Nanobody design against an FkbM family methyltransferase

The target is an FkbM family methyltransferase from Erythrobacteraceae, or possibly one domain of it: MFLMTLGRVWRRTNRLISRAWLSTQVEPNDYRFERFGKGHNAWWTLADIQAGKVAYCGGVGRDATFDFELAERKGMDVHAFDPTPSSIEYMEAENQGRIRFHPWGMLDRDHVIRFYSSHNPADKIWFVENLHASDIFIEAHVFTVATIMEKLGHEQIELLKIDIEGSWGQVLGRMLVDRIFPRIVCVEFDSPAPLPRVRKTVKALKNAGYVLAQREKENCVFVRETR

The starting binder is a nanobody of 123 residues: QVQLVESGGGLVQAGGSLRLSCAASGRTSGIKMMAWFRQAPGKEREFVAAVTSVGVTIYADSVKGRFTISRDNAKNTVFLQMNSLKPEDTAVYYCAAGSFSFYDLRPEAVEYWGQGTQVTVSS

Co-folded model of the target and the binder:
């Protein structure tokens, strides 16, 4: 018999509680949704997104099929952001000019982080702490959404996707303080996602005029209409 | 064929600063990474810093917080700002370029080398 660790039980319980609460927060609406991306990284979003409008996709990992399809199927001006070495390597191979990729992180303040290799560089594993006394490190810039918009010369964002581990609350919280309101916010409330953090973020979005229009597990689509 | 031309070396006192530059010319479209290596007398050539075409920077831990690499893609030029120089930084500094990766920063992976520029830090 395998004993689950307390941490694993806690994360599973939190995920189930937050998912259940999120299901109660979906508001009736007449929006039409379309699915973009493949497999486990497919997402619903609004079908009426328009060519030439700006999309920011935070978090690429090793699968940008959602991001590519926004550009290729809807003609959006897609910008993807991920500072990790594995995502940079993936995008060097797969992007080939399909979208605009920036090796930048997103958070609630501008700063520099450092990634150090493991003692076995062939593992392609990088740490923010130099736990293995590595001889080399990579520097990565991290910016707020406001700073990214300034650097890229954008005044409005049609769609913001947040698929970044652990940081969605900080990113969205700062974005709202900076009075930046993308029409569509796609966010995954990934682990750790205890209900108080999820509720805080959802309430902040609702107070800013968003409705939760669609949910698939922890993947949420918020929409804000302004005229 | 790519040619790399370094400049900016010289003699400086400990604690001082120098800025190295290296311009690439020729068939530069295949260059993913530009870098600096250095070689002190009697030692092997060692990695100092690199920057990719998208602006990701890599450093040897020995230069952490003192050296800054940057790149102008339009001019195919790489720069190394060296601050708080120490006598241990005395070496010939070589510009390097190619398609080598984060995971292989050995001199053997370098496709193109410059002729080198001497940096001498006196105590």
């Amino acid at each position: 018999m395998f004993l689950m660790t307390l941490g694993r039980v806690w994360r599973r319980t939190n995920r189930l509680i937050s998912r259940a609460w999120l299901s109660t927060q979906v508001e009736p609406n007449d929006y039409r949704f379309e699915r973009f991306g493949k497999g486990h990284n497919a997402w619903w979003t609004l079908a009426d997104i328009q060519a030439g409008k700006v999309a920011y996709c935070g978090g690429v990992g090793r699968d940008a099929t959602f991001d590519f399809e926004l550009a290729e199927r809807k003609g959006m001006d897609v910008h993807a952001f991920d500072p990790t070495p594995s995502s940079i390597e993936y995008m060097e191979a797969e992007n080939q000019g399909r979208i605009r990729f920036h090796p930048w992180g997103m958070l609630d303040r501008d700063h520099v982080i450092r990634f150090y290799s493991s003692h076995n560089p062939a593992d392609k594993i990088w740490f923010v702490e130099n736990l293995h006394a590595s001889d080399i490190f990579i520097e990565a810039h991290v910016f707020t959404v406001a700073t990214i918009m300034e650097k890229l010369g954008h005044e409005q964002i049609e769609l913001l996707k947040i698929d970044i581990e652990g940081s969605w609350g900080q990113v969205l919280g700062r974005m709202l303080v900076d009075r930046i309101f993308p029409r569509i916010v796609c966010v995954e409330f990934d682990s750790p996602a205890p209900l108080p953090r999820v509720r805080k973020t959802v309430k902040a979005l609702k107070n800013a005029g968003y409705v939760l229009a669609q949910r698939e597990k922890e993947n949420c689509v918020f929409v804000r209409e302004t005229r | 064929q790519v040619q790399l031309v370094e400049s900016g070396g010289g003699l400086v006192q400990a604690g001082g600063s120098l800025r190295l530059s290296c311009a690439a010319s020729g068939r530069t479209s295949g260059i993913k990474m530009m870098a600096w290596f250095r070689q002190a007398p009697g030692k092997e050539r060692e990695f100092v810093a690199a920057v990719t075409s998208v602006g990701v920077t890599i450093y040897a831990d020995s230069v952490k917080g003192r050296f800054t690499i940057s790149r102008d893609n339009a001019k195919n030029t790489v720069f190394l700002q060296m601050n708080s120089l120490k006598p241990e930084d005395t070496a010939v500094y070589y510009c390097a370029a190619g398609s080598f990766s984060f995971y292989d920063l050995r001199p053997e992976a370098v496709e193109y080398w410059g002729q080198g520029t001497q940096v001498t830090v006196s105590s």

The site on the target includes a helical stretch bearing P85, I88, E89 and E92, strand residues F101, R114, Y116, I136 to E139 and H141, and loop residues such as P103, K124, W126 and D135. Both chains are numbered sequentially, with no antibody numbering scheme. Every structure and outcome here comes from computation, and none from an experiment. Each mutant is compared with the parent sequence, meaning the best design up to that point. The first parent is the starting nanobody, which the model cannot place on the target with confidence.

Y103L, in the binder's CDR3, is predicted to impair binding. It trades an aromatic ring and its hydroxyl for a smaller, branched hydrocarbon. Neither version has a dependable pose, so contacts cannot explain the loss.

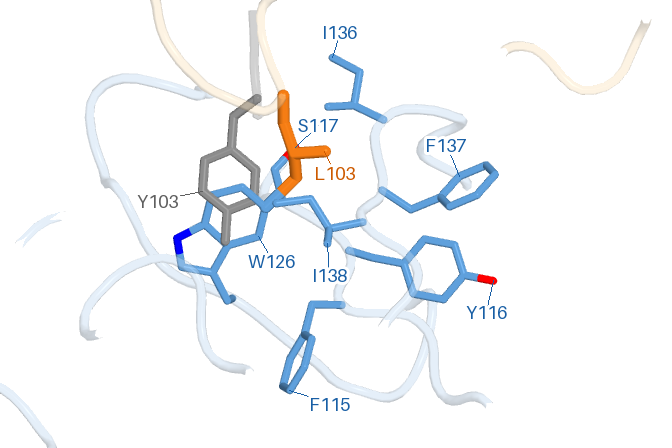
Y103L near target Y116, W126 and I136 to I138, with the old binder laid onto the new pose; in close-ups the old side chain is gray, the new one orange and the target's residues blue. Dashes in these pictures mark polar contacts in a single prediction; the text goes by what most predictions agree on, which may be fewer bonds.

With Y59M/Y103I, predicted affinity falls. Tyrosines in CDR2 and CDR3 both become nonaromatic, hydrophobic residues. The placement is still uncertain, and the effects of the two changes cannot be separated.

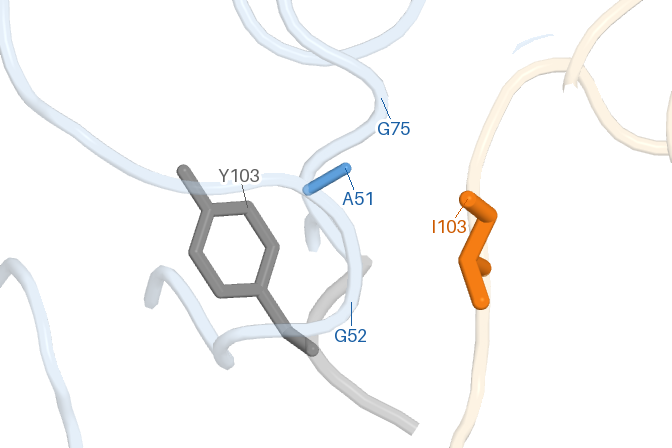
Y103I with target A51, G52 and G75, the old binder laid onto the new pose.

V54I/G55Q, in CDR2, brings a large predicted gain and becomes the parent sequence. The nanobody now has a defined pose, in which its I54 packs against target F101 while Q55 makes no consistent contact. Isoleucine is one carbon larger than valine and may reach the ring more easily. Replacing a glycine could also restrict the loop, so this mutant alone cannot assign the credit.

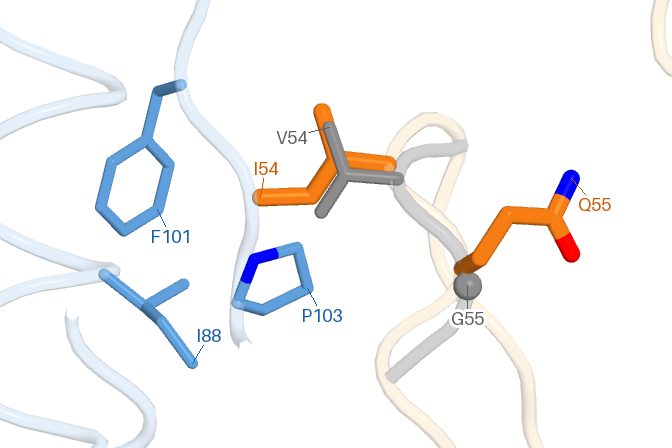
V54I/G55Q with target I88, F101 and P103.

F102G, in CDR3, makes the modelled interaction much weaker. The parent's phenylalanine lies against target I88 and W126, and without it the pose becomes unreliable. Glycine removes the side chain and loosens the backbone, which probably costs the loop a hydrophobic anchor.

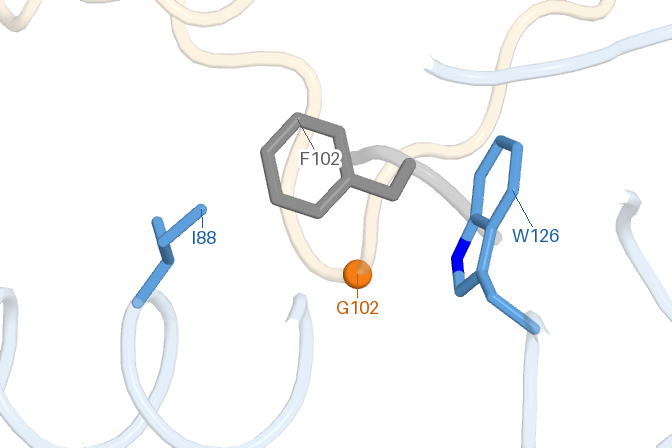
F102G with target I88 and W126, the mutant laid onto the earlier pose.

Predicted affinity rises with Y103M, and the change is kept. The tyrosine packed against target K124 and W126, whereas the methionine lies against K124 and E89. Elsewhere, binder I58 gains contact with target I136, and binder D104 with target P121. A flexible, unbranched side chain may fit along the hydrocarbon parts of lysine and glutamate and let its neighbours settle. Leucine was tried here in a parent with no reliable pose, so the two results are not a direct comparison.

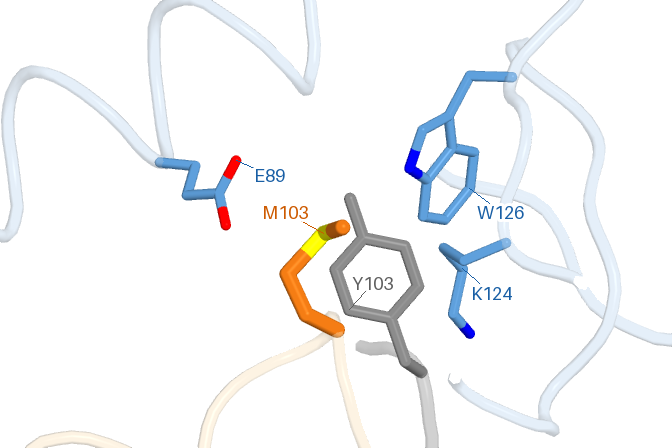
Y103M with target E89, K124 and W126.

The mutant T52N/F102R is far less likely to bind, by the model. Binder T52 only grazed target E92, but F102 was surrounded by target P85, I88, E89, W126 and I138, and its backbone formed a hydrogen bond with K124. The mutant has no trustworthy pose. Putting a charged arginine into that mostly nonpolar patch is the likelier cause, although the asparagine may contribute.

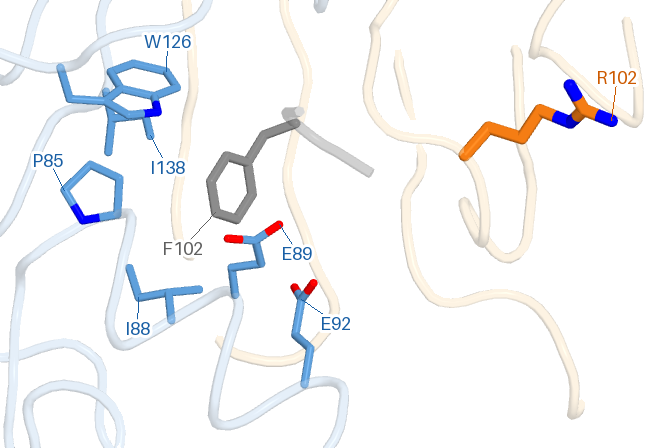
F102R with target P85, I88, E89, E92, W126 and I138, the mutant laid onto the earlier pose.

T57E/Y59E gives a large predicted loss. In the parent, binder T57 and Y59 make backbone-to-backbone hydrogen bonds with target E139 and F137 respectively, as paired strands do, and the Y59 ring rests on both target residues. The model can no longer place the mutant securely. Glutamates could make the same backbone bonds, so the trouble plausibly lies in the lost ring, the negative charge brought close to E139, or both.

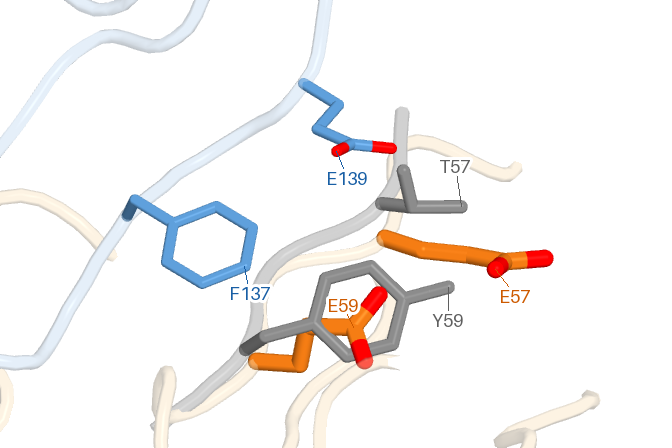
T57E/Y59E with target F137 and E139.

V56Y/F102I is predicted to impair binding severely. Binder V56 sat against target I88 and P103, and F102 covered the patch around I88 and W126, but no dependable pose survives the changes. Tyrosine may be too bulky for the first spot and isoleucine too short for the second, though their shares are unresolved.

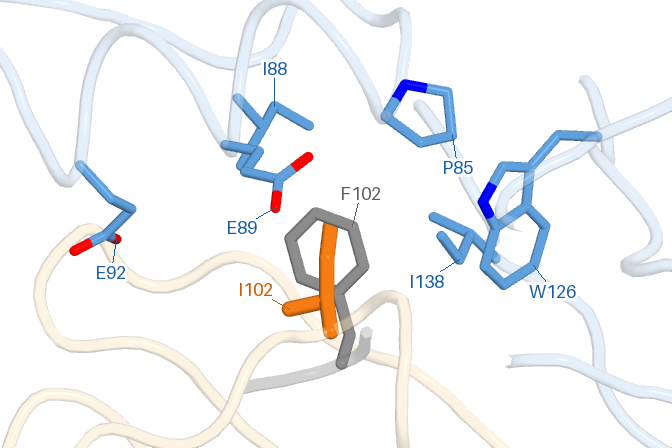
F102I with target P85, I88, E89, E92, W126 and I138.

T57F makes the modelled interaction stronger and joins the parent sequence. The backbone hydrogen bond to target E139 persists, the ring gains no definite contact, and binder L105 loses its contact with target I136. The contacts therefore do not account for the gain.

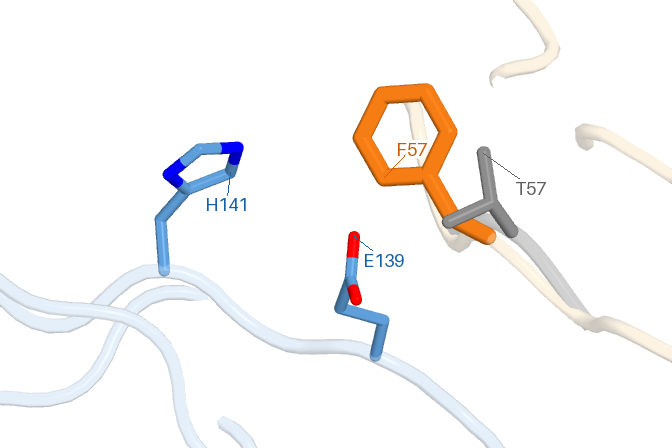
T57F with target E139 and H141.

I54V, which restores the starting residue while keeping Q55, lowers predicted affinity. The isoleucine packed on target F101, but the valine only brushes target P103. This isolates a contribution from binder position 54 and suggests that the extra carbon is needed to reach F101.

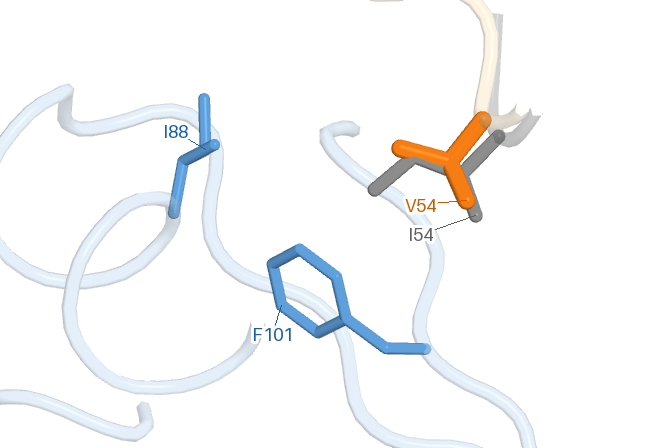
I54V with target I88 and F101.

With Y59W, predicted affinity falls sharply. Like the tyrosine, the tryptophan keeps the backbone bond to target F137 and packs on F137 and E139, and binder L105 even regains its contact with target I136. Nothing in these contacts explains the loss. The larger ring may fit less comfortably, or the hydroxyl may matter.

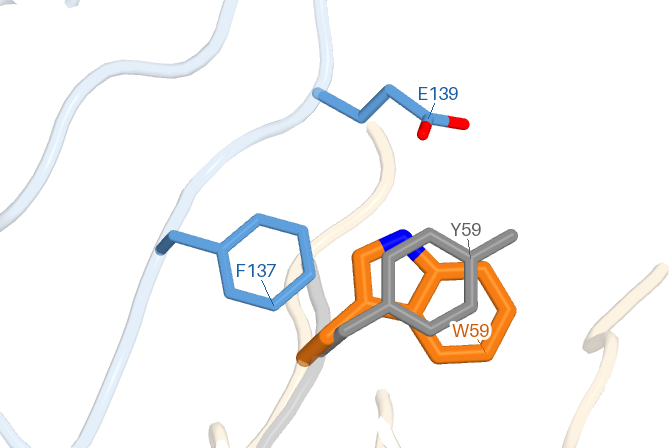
Y59W with target F137 and E139.

F102V is a predicted loss. The phenylalanine spanned target P85, I88, W126 and I138, while the valine makes only marginal contact with I136. It is hydrophobic, but apparently too small to fill the space.

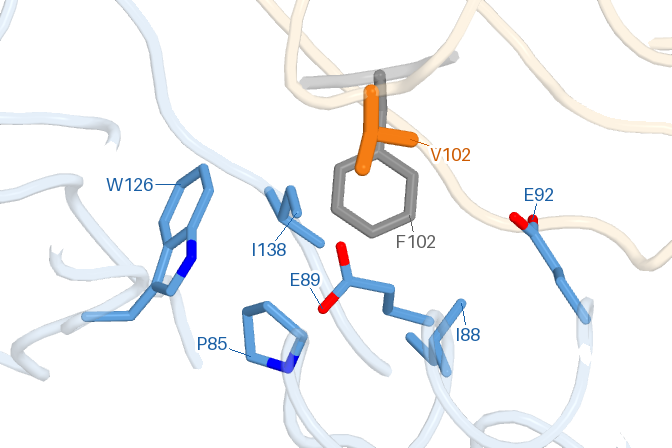
F102V with target P85, I88, E89, E92, W126 and I138.

I54E/V56A leaves the nanobody much less likely to bind, by the model. The partners are unchanged, with E54 against target F101 and A56 against target I88 and P103, so the cause has to be inferred from chemistry. A carboxylate is a poor match for a nonpolar ring, and alanine buries less surface than valine. Either or both could be responsible.

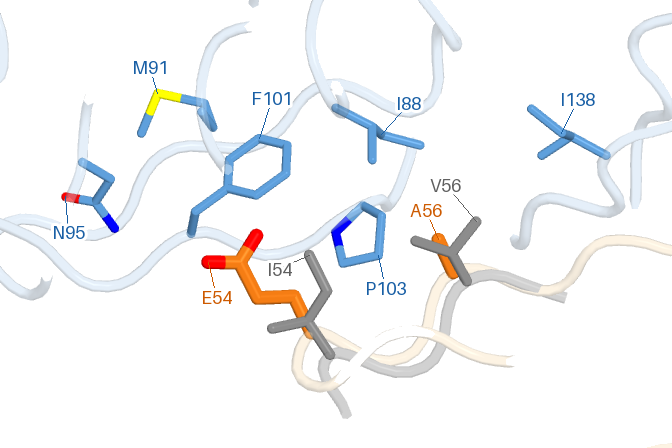
I54E/V56A with target I88, M91, N95, F101, P103 and I138.

F57R weakens the modelled interaction. The backbone bond to target E139 remains, but the arginine forms no salt bridge with that glutamate. Threonine, phenylalanine and arginine all make the same backbone contact here, so it cannot explain their different outcomes.

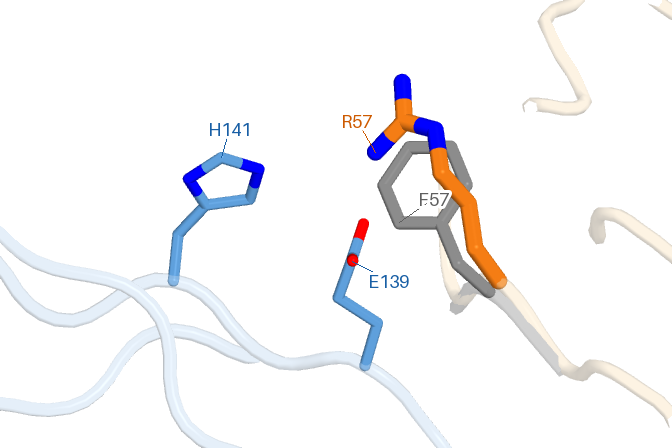
F57R with target E139 and H141.

Predicted affinity drops steeply with I58K. The binder's isoleucine packed against target I138, and with lysine the pose is no longer reliable. A charge probably sits badly on this hydrophobic surface, and it may also disturb the backbone pairing on either side.

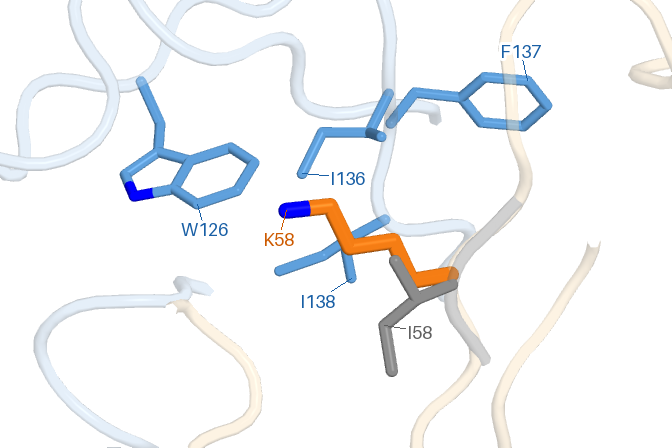
I58K with target W126, I136, F137 and I138, the mutant laid onto the earlier pose.

F102I, this time alone, is predicted to impair binding. Of the phenylalanine's contacts with target P85, I88, W126 and I138, only a light touch on I138 remains. As with valine, a branched aliphatic side chain seems unable to cover what the flat ring does.

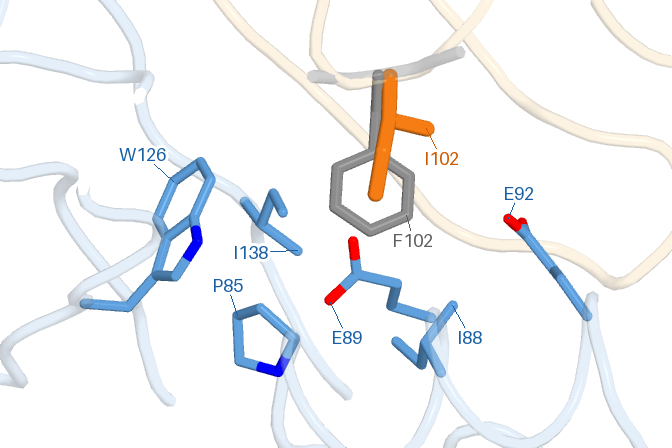
F102I with target P85, I88, E89, E92, W126 and I138.

The best design overall is V54I/G55Q/T57F/Y103M, which has a confidently modelled interface and a large predicted gain over the start: QVQLVESGGGLVQAGGSLRLSCAASGRTSGIKMMAWFRQAPGKEREFVAAVTSIQVFIYADSVKGRFTISRDNAKNTVFLQMNSLKPEDTAVYYCAAGSFSFMDLRPEAVEYWGQGTQVTVSS

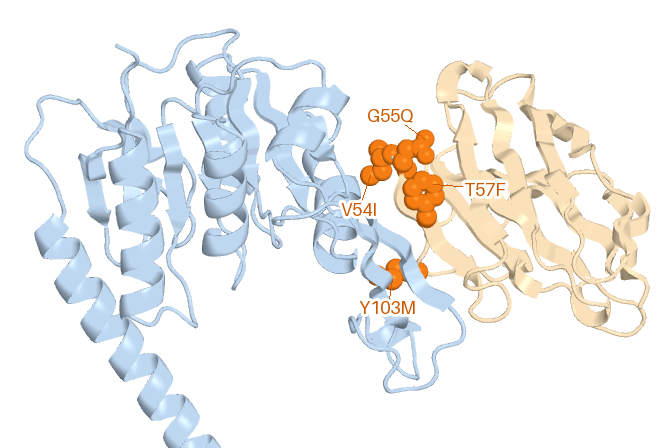
The whole final complex, with the target pale blue, the binder pale orange and the side chains that differ from the start shown as orange spheres.

In this complex the framework also meets the target. Binder F47 packs on target I136, and binder D61 makes a backbone hydrogen bond with target D135. Binder K64 packs on target R114 and F137 and forms a hydrogen bond with Y116, although it lies close to the like charge of R114. None of these binder positions was varied.

For this target, the predictions favor a binder that pairs its CDR2 backbone with the F137 to E139 strand and covers the neighbouring nonpolar surface. In CDR2, that means isoleucine at 54 for target F101, a compact hydrophobe such as valine at 56 for I88 and P103, phenylalanine at 57, isoleucine at 58 for I138, and tyrosine at 59 over F137 and E139. In CDR3, they favor phenylalanine at 102 against P85, I88, W126 and I138, and methionine at 103, which in the final model rests on K124 and W126. They argue against smaller side chains at 54 or 102, tryptophan at 59, and charge at 57 or 58. Charge at 54, 59 or 102 and a different size at 56 also look unfavorable, but those were tried only alongside other changes.